Substitutions in a minibinder against Helicobacter molybdopterin synthase

The target was the catalytic subunit of molybdopterin synthase from Helicobacter.

Target sequence: MQDLSLYNGPLPTTKIYTQWENIARERNCGALCVFTGIVRQEESKEKFQRDSKAQPNTESHAHTQSHGCIDSHNPCAHMVSALSFEVYEPLLYKWFQSWQAKAKEMGAVLLMAHSVGDVSHTQSSYMCAVISRQRRVALALYEEFIEDFKANAPIWKYDIIDGEKVFALSRSMPINGSGVLG

Starting binder sequence: MMTEEEMEREVDRLVSEMSLDELEREVEKTNISPRNKRKFRKQFRAVRSSNYSEENIVMFMKFVMRPIFRVQRR

Co-folded model of the target and the binder:
């Protein structure tokens, strides 16, 4: 069983959770913290720029393109229909192994799963778990790991808008900086 | 609008003509946030200190180039 697993497409979250809970039982641990990253439907920042430009005189193939909303009930909204994820595995495993070493020093087990490729909204793209004998250890490591994952993991996230990958800016309001890479 | 296939070919071409040092300088020239530049610097340092194959180095360079290419093509 791999402690870090990559999946093409959305995560099989129920199966993963069951496997991880069994690890906690096998190790006689009293704490299992699980985080699940769920892809939400979001309105695209790019909507206003695309609406203000002629649709798109940059396209020379003029087959009629119905600019369909994802749901036929939502007129003219540019909704992010999915996310797409790209990873660089050598650094991802190295980064994760350093966290595993830290977890081991604290007497905890660290597990992670991530999607590669496309994940639609309502589906899950990320899971991690901390397993420990006592909850205090699990809670402390859980927050640090998730925050470091967001900051440092070698994973790119793209919005999919009308079949096009757009490099996603920060989802939350930026604290500082341009926000060109999210 | 460039297709994904066209974009990947252009990324392949750019990476084939660059070193890691040249690519890091291109990243530093972008207008991405200082925080994101620090993230890239850590990645470059980690790759340089590793004994990765040429194939893994090329894969890293493509991994970096793809988002940068999309950001610079407004």

All structures and binding effects described here were computed, and none was measured.

Design 1. With phenylalanine 63 to methionine, the binder was predicted to hold the target far less firmly. On the binder's fourth helix, Phe63 had lain against target Glu86, Val87, Tyr88, Pro154, Ile155 and Trp156. Methionine kept the backbone hydrogen bond to Trp156 but lost Pro154 and Ile155, and the binder moved. A flexible chain apparently filled this site less well than a broad ring.

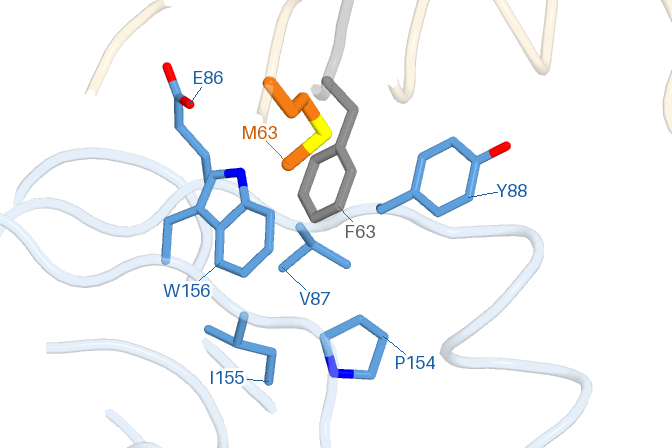
Phenylalanine 63 to methionine near target Tyr88, Pro154 and Trp156, with the old side chain gray, the new one orange and target residues blue. In every panel, a dashed line is a polar contact in that particular model; the discussion ignores those that don't recur across predictions.

Design 2. Glutamate 4 to lysine, lysine 39 to arginine, phenylalanine 40 to tyrosine and isoleucine 68 to asparagine probably made a far worse binder. No reliable placement emerged. Binder Glu4 had touched target Lys165, so charge repulsion may have contributed, but the third-helix substitutions also altered residues that had met target Asn152 and Trp156.

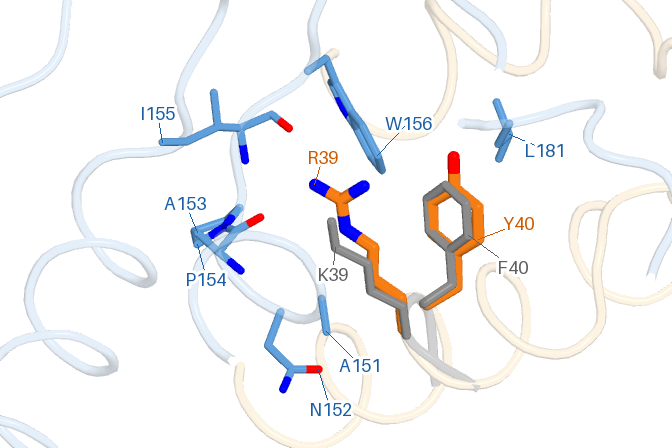
Lysine 39 to arginine and phenylalanine 40 to tyrosine near target Asn152, Trp156 and Leu181.

Design 3. Per the model, asparagine 36 to tyrosine, tyrosine 52 to methionine, asparagine 56 to isoleucine and phenylalanine 60 to methionine lowered affinity. Binder Met52 lost the tyrosine's contact with target Tyr88 and its hydrogen bond to the Pro90 backbone. The binder resettled, with Tyr36 reaching target Phe167, while its Gln43 and Val47 left target Leu91.

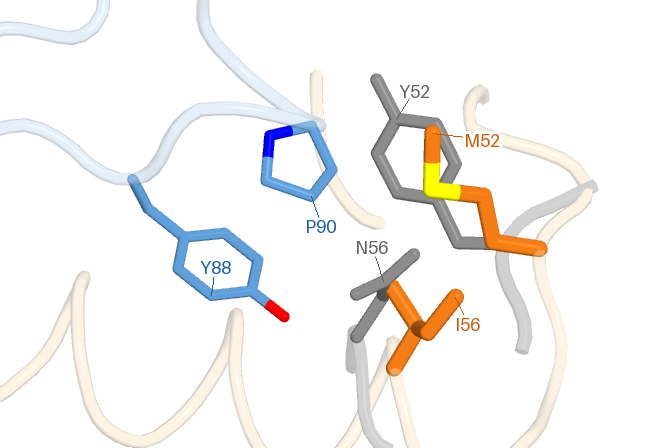
Tyrosine 52 to methionine and asparagine 56 to isoleucine near target Tyr88 and Pro90.

Design 4. When isoleucine 32 to leucine, alanine 46 to isoleucine, methionine 59 to alanine and phenylalanine 63 to histidine were applied, predicted binding went down. Binder His63 hydrogen-bonded to target Glu86 and Trp156 but, like methionine, missed Pro154 and Ile155. Polar bonds may have been a poor trade for nonpolar coverage, though the accompanying substitutions and altered placement blurred the cause.

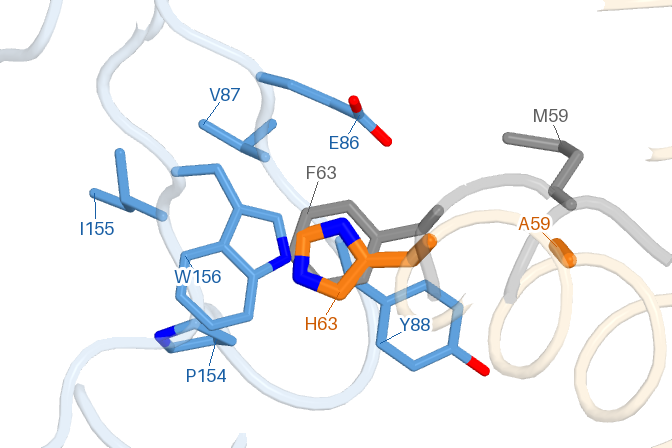
Phenylalanine 63 to histidine and methionine 59 to alanine near target Glu86, Tyr88 and Trp156.

Design 5. With glutamate 4 to glycine, phenylalanine 63 to isoleucine, arginine 66 to valine and proline 67 to valine, the modelled hold was far weaker. The complex could not be predicted with confidence. The fourth helix had given up the Phe63 ring, the arginine that paired with target Glu86 and the proline against target Trp156 and Phe167; any of these could have mattered.

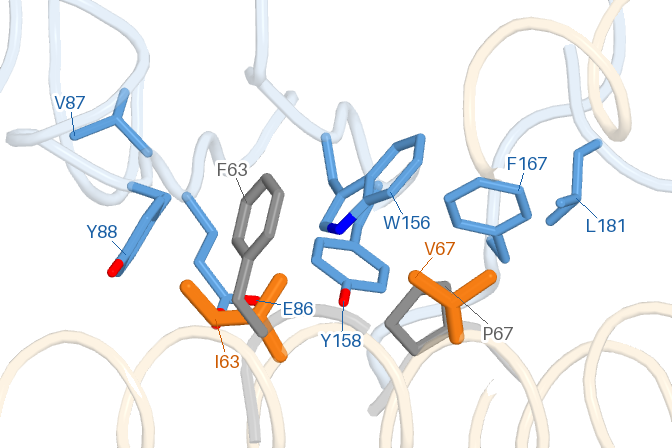
Phenylalanine 63 to isoleucine and proline 67 to valine near target Tyr88, Trp156 and Phe167.

Design 6. Methionine 7 to leucine, asparagine 31 to glycine, glutamine 43 to isoleucine and phenylalanine 63 to histidine gave a far worse predicted binder. Its position was uncertain. Binder His63 had still allowed a defined complex in design 4, so the other substitutions probably contributed, perhaps at Gln43, which had touched target Leu91.

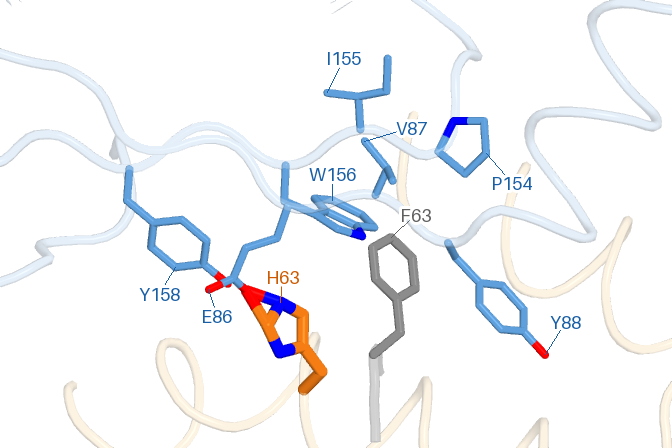
Phenylalanine 63 to histidine near target Tyr88, Pro154 and Trp156.

Design 7. In the model, isoleucine 32 to valine, proline 34 to glutamate, phenylalanine 60 to glycine and arginine 70 to isoleucine sharply lowered affinity. No dependable arrangement was found. Glycine removed a ring that had covered target Tyr88 and Leu91 and may have loosened the fourth helix, while isoleucine lacked the arginine's reach toward target Tyr158 and Lys165.

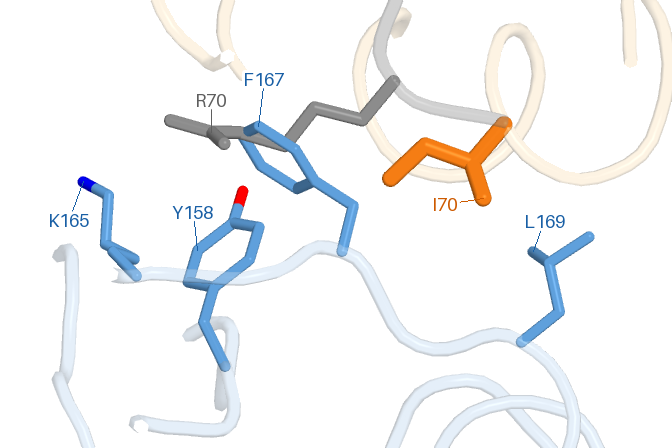
Arginine 70 to isoleucine near target Tyr158 and Lys165.

Design 8. When isoleucine 32 to valine was applied alone, predicted binding went up. This binder loop residue had rested on target Leu181, whereas valine only grazed Leu169. The binder repositioned and its Lys42 gained a hydrogen bond to target Asn152, so the benefit may have been indirect. This became the working design.

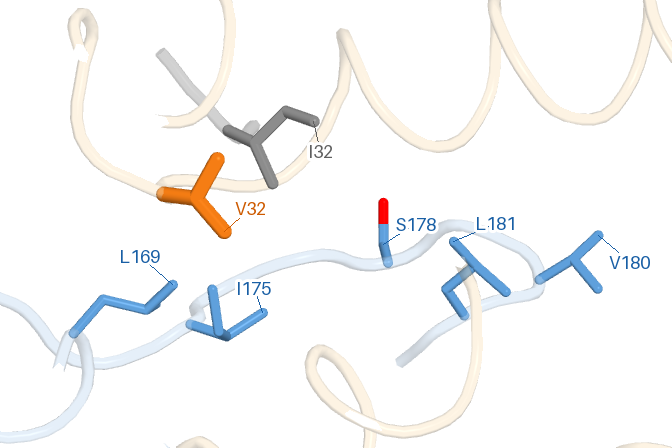
Isoleucine 32 to valine near target Leu169 and Leu181.

Design 9. With glutamate 26 to tryptophan, phenylalanine 60 to arginine, phenylalanine 63 to valine and proline 67 to leucine, the binder was expected to hold far less firmly. The model could not place it reliably. A charge beside target Tyr88 and a smaller side chain at binder position 63 plausibly spoiled the nonpolar face of the fourth helix.

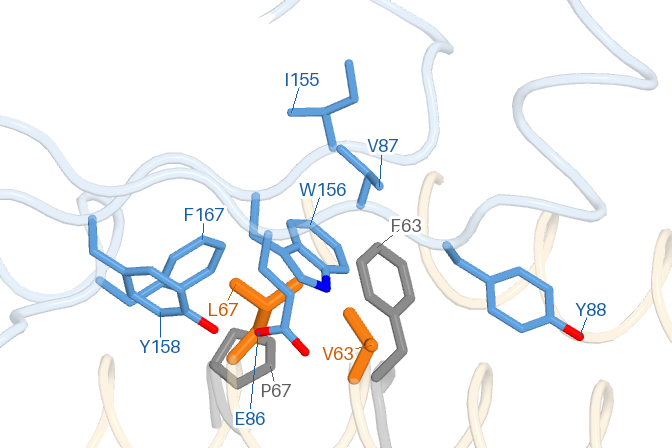
Phenylalanine 63 to valine and proline 67 to leucine near target Tyr88, Trp156 and Phe167.

Design 10. Proline 67 to arginine, on its own, probably made a far worse binder. No trustworthy complex resulted. Binder Pro67 had nestled against target Trp156, Tyr158 and Phe167. This aromatic cluster likely suited a compact nonpolar ring better than a long charged chain, and proline may also have shaped the helix.

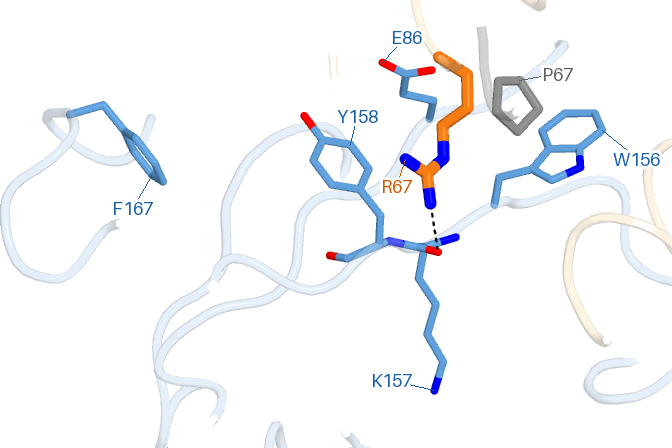
Proline 67 to arginine near target Trp156, Tyr158 and Phe167.

Design 11. Per the model, valine 27 to leucine, arginine 35 to leucine, arginine 70 to lysine and valine 71 to glutamate lowered affinity. Binder Lys70 kept most of the arginine's contacts, and Leu27 reached target Leu181. Binder Glu71, however, lost the valine's contacts with target Phe167 and Leu169, suggesting that charge fitted this greasy patch poorly.

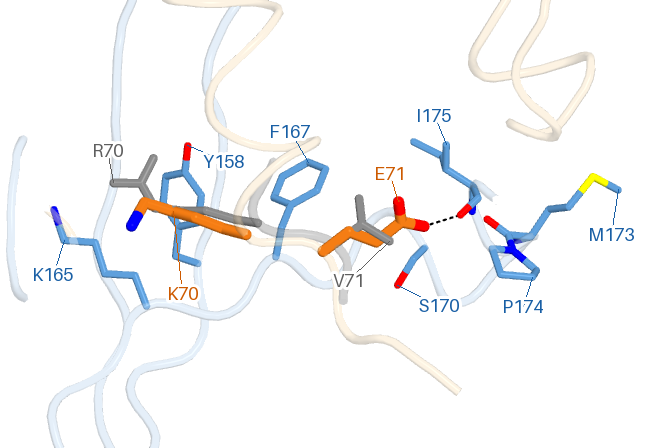
Arginine 70 to lysine and valine 71 to glutamate near target Tyr158, Phe167 and Ser170.

Design 12. Once leucine 23 to phenylalanine, threonine 30 to tyrosine, glutamine 43 to alanine and arginine 74 to threonine were applied, computed binding fell steeply. Of these binder residues, only Gln43 had made steady contact, spanning target Leu91 and Trp156. Alanine merely brushed Leu91, and the binder moved. The shorter side chain was a plausible cause, though not an isolated one.

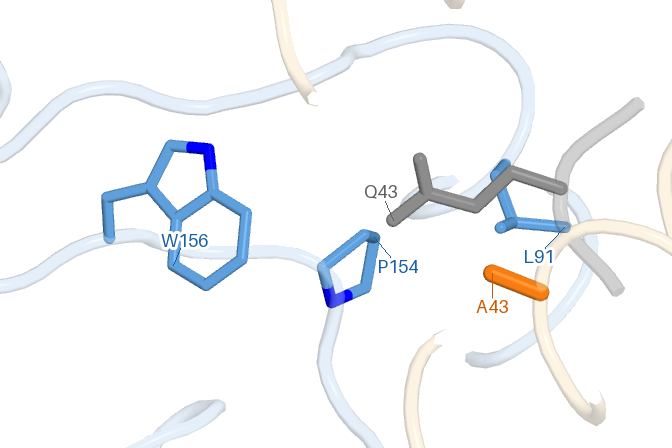
Glutamine 43 to alanine near target Leu91 and Trp156.

Design 13. With valine 27 to alanine, valine 32 to alanine, lysine 39 to histidine and proline 67 to alanine, the predicted hold was far weaker. The binding arrangement was left unresolved. Binder Lys39 had touched target Trp156 and hydrogen-bonded to the Ala153 backbone, which histidine may have been too short to do. Binder Pro67 was also gone from the aromatic cluster.

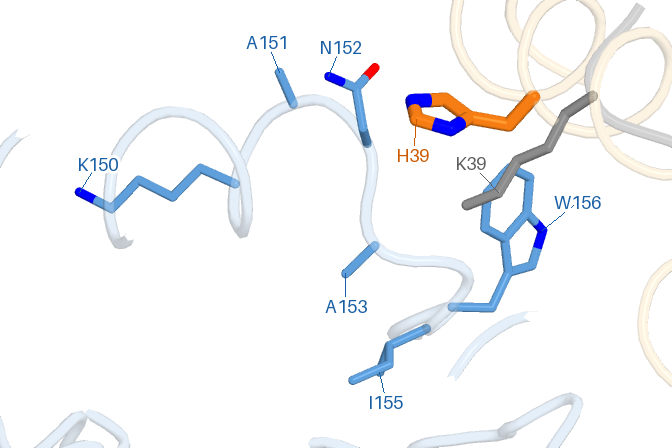
Lysine 39 to histidine near target Ala153 and Trp156.

Design 14. Glutamate 26 to tyrosine, phenylalanine 40 to tyrosine, arginine 66 to glycine and glutamine 72 to asparagine yielded a far worse modelled binder. Binder Tyr40 still met target Trp156, but Gly66 gave up the salt bridge to target Glu86 and may have weakened the helix. In the altered complex, binder Phe63 also lost Glu86.

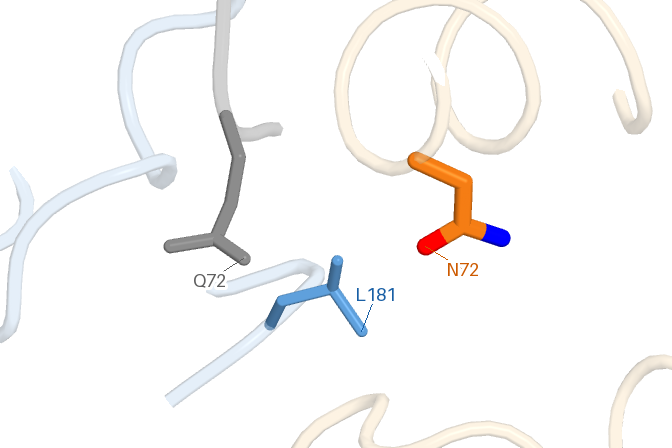
Glutamine 72 to asparagine near target Leu181.

Design 15. According to the model, tyrosine 52 to phenylalanine, asparagine 56 to glutamate, methionine 59 to glutamate and arginine 74 to glutamine boosted affinity. Binder Phe52 kept a ring against target Tyr88, Pro90 and Leu91, so the lost hydroxyl bond to Pro90 seemed dispensable. The glutamates preserved their predecessors' contacts, and Gln74 skimmed target Pro174. Elsewhere, binder Arg70 gained a salt bridge to target Glu86 and a hydrogen bond to Tyr158, and binder Thr30 reached target Leu181. No single substitution could be credited, and all were carried into the working design.

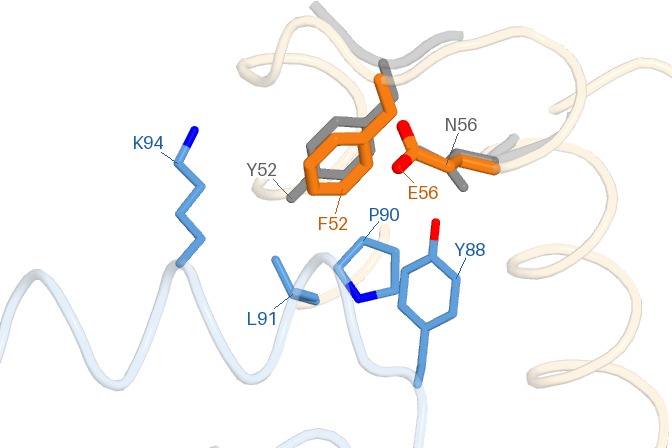
Tyrosine 52 to phenylalanine and asparagine 56 to glutamate near target Tyr88, Pro90 and Leu91.

Design 16. When leucine 14 to glycine, alanine 46 to glutamine, phenylalanine 52 to valine and glutamate 59 to isoleucine were applied, expected binding dropped sharply. No convincing placement remained. Valine probably could not cover target Tyr88, Pro90 and Leu91 as the ring had, and glycine removed a first-helix side chain that had touched target Val180.

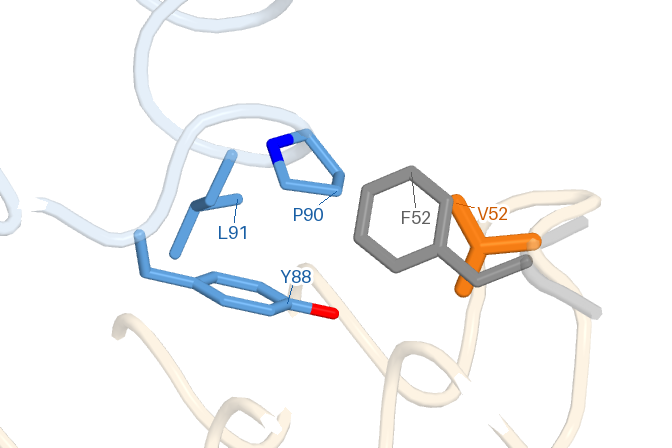
Phenylalanine 52 to valine near target Tyr88, Pro90 and Leu91.

Design 17. With lysine 42 to arginine, the binder was predicted to hold about as firmly. Both long, positive side chains hydrogen-bonded from the third helix to target Asn152, which likely explained the tolerance. The working design kept lysine.

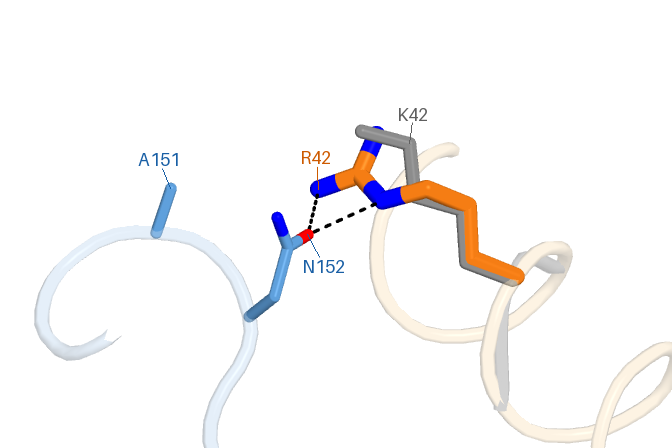
Lysine 42 to arginine near target Ala151 and Asn152.

Design 18. Valine 27 to leucine, valine 32 to alanine, alanine 46 to glycine and glutamine 74 to glutamate probably made a far worse binder. Gly46 retained little of the alanine's contact with target Leu91, and the other substituted residues lost their light contacts. As the binder moved, its Glu26 and Thr30 left target Leu181, and its Ser50 no longer bonded to target Lys94.

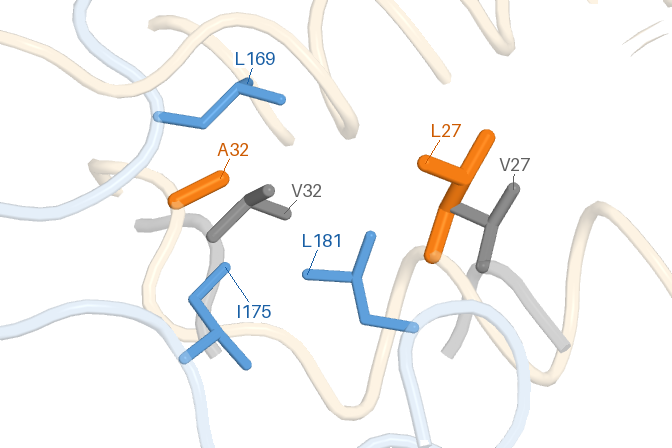
Valine 32 to alanine and valine 27 to leucine near target Ile175 and Leu181.

The best overall was design 15, which included Val32 from design 8. It was predicted to bind far better than the starting binder, with a confidently modelled interface.

Final binder sequence: MMTEEEMEREVDRLVSEMSLDELEREVEKTNVSPRNKRKFRKQFRAVRSSNFSEEEIVEFMKFVMRPIFRVQRQ

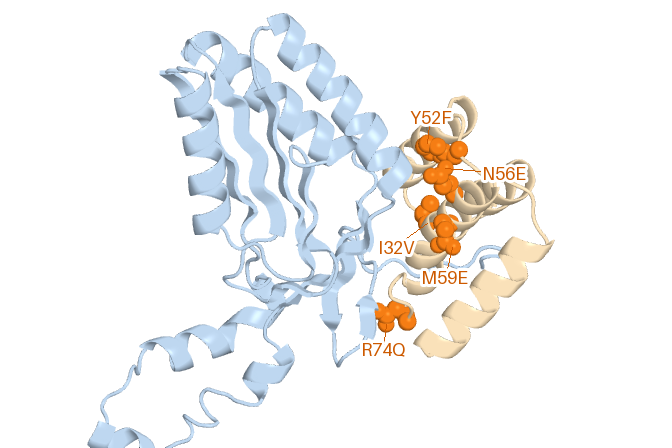
The final complex, with the target pale blue, the binder pale orange and side chains that differ from the start as orange spheres.

The predictions favored a largely nonpolar interface around target Tyr88, Leu91 and Trp156. Single substitutions gave the clearest guidance for the binder: phenylalanine at 63, spanning the target's strands; proline at 67, against Trp156, Tyr158 and Phe167; valine over isoleucine at 32; and either lysine or arginine at 42, facing Asn152.

Less certainly, combined substitutions pointed to aromatic rings at binder positions 52 and 60 beside target Tyr88, glutamine at 43 between Leu91 and Trp156, and a nonpolar residue at 71 against Phe167. The best design also kept Lys39 and Phe40 on target Trp156, and paired Arg66 and Arg70 with target Glu86. The predictions disfavored replacing Phe63 or Pro67, putting charge on the nonpolar patches, and trimming contacting helix residues to glycine.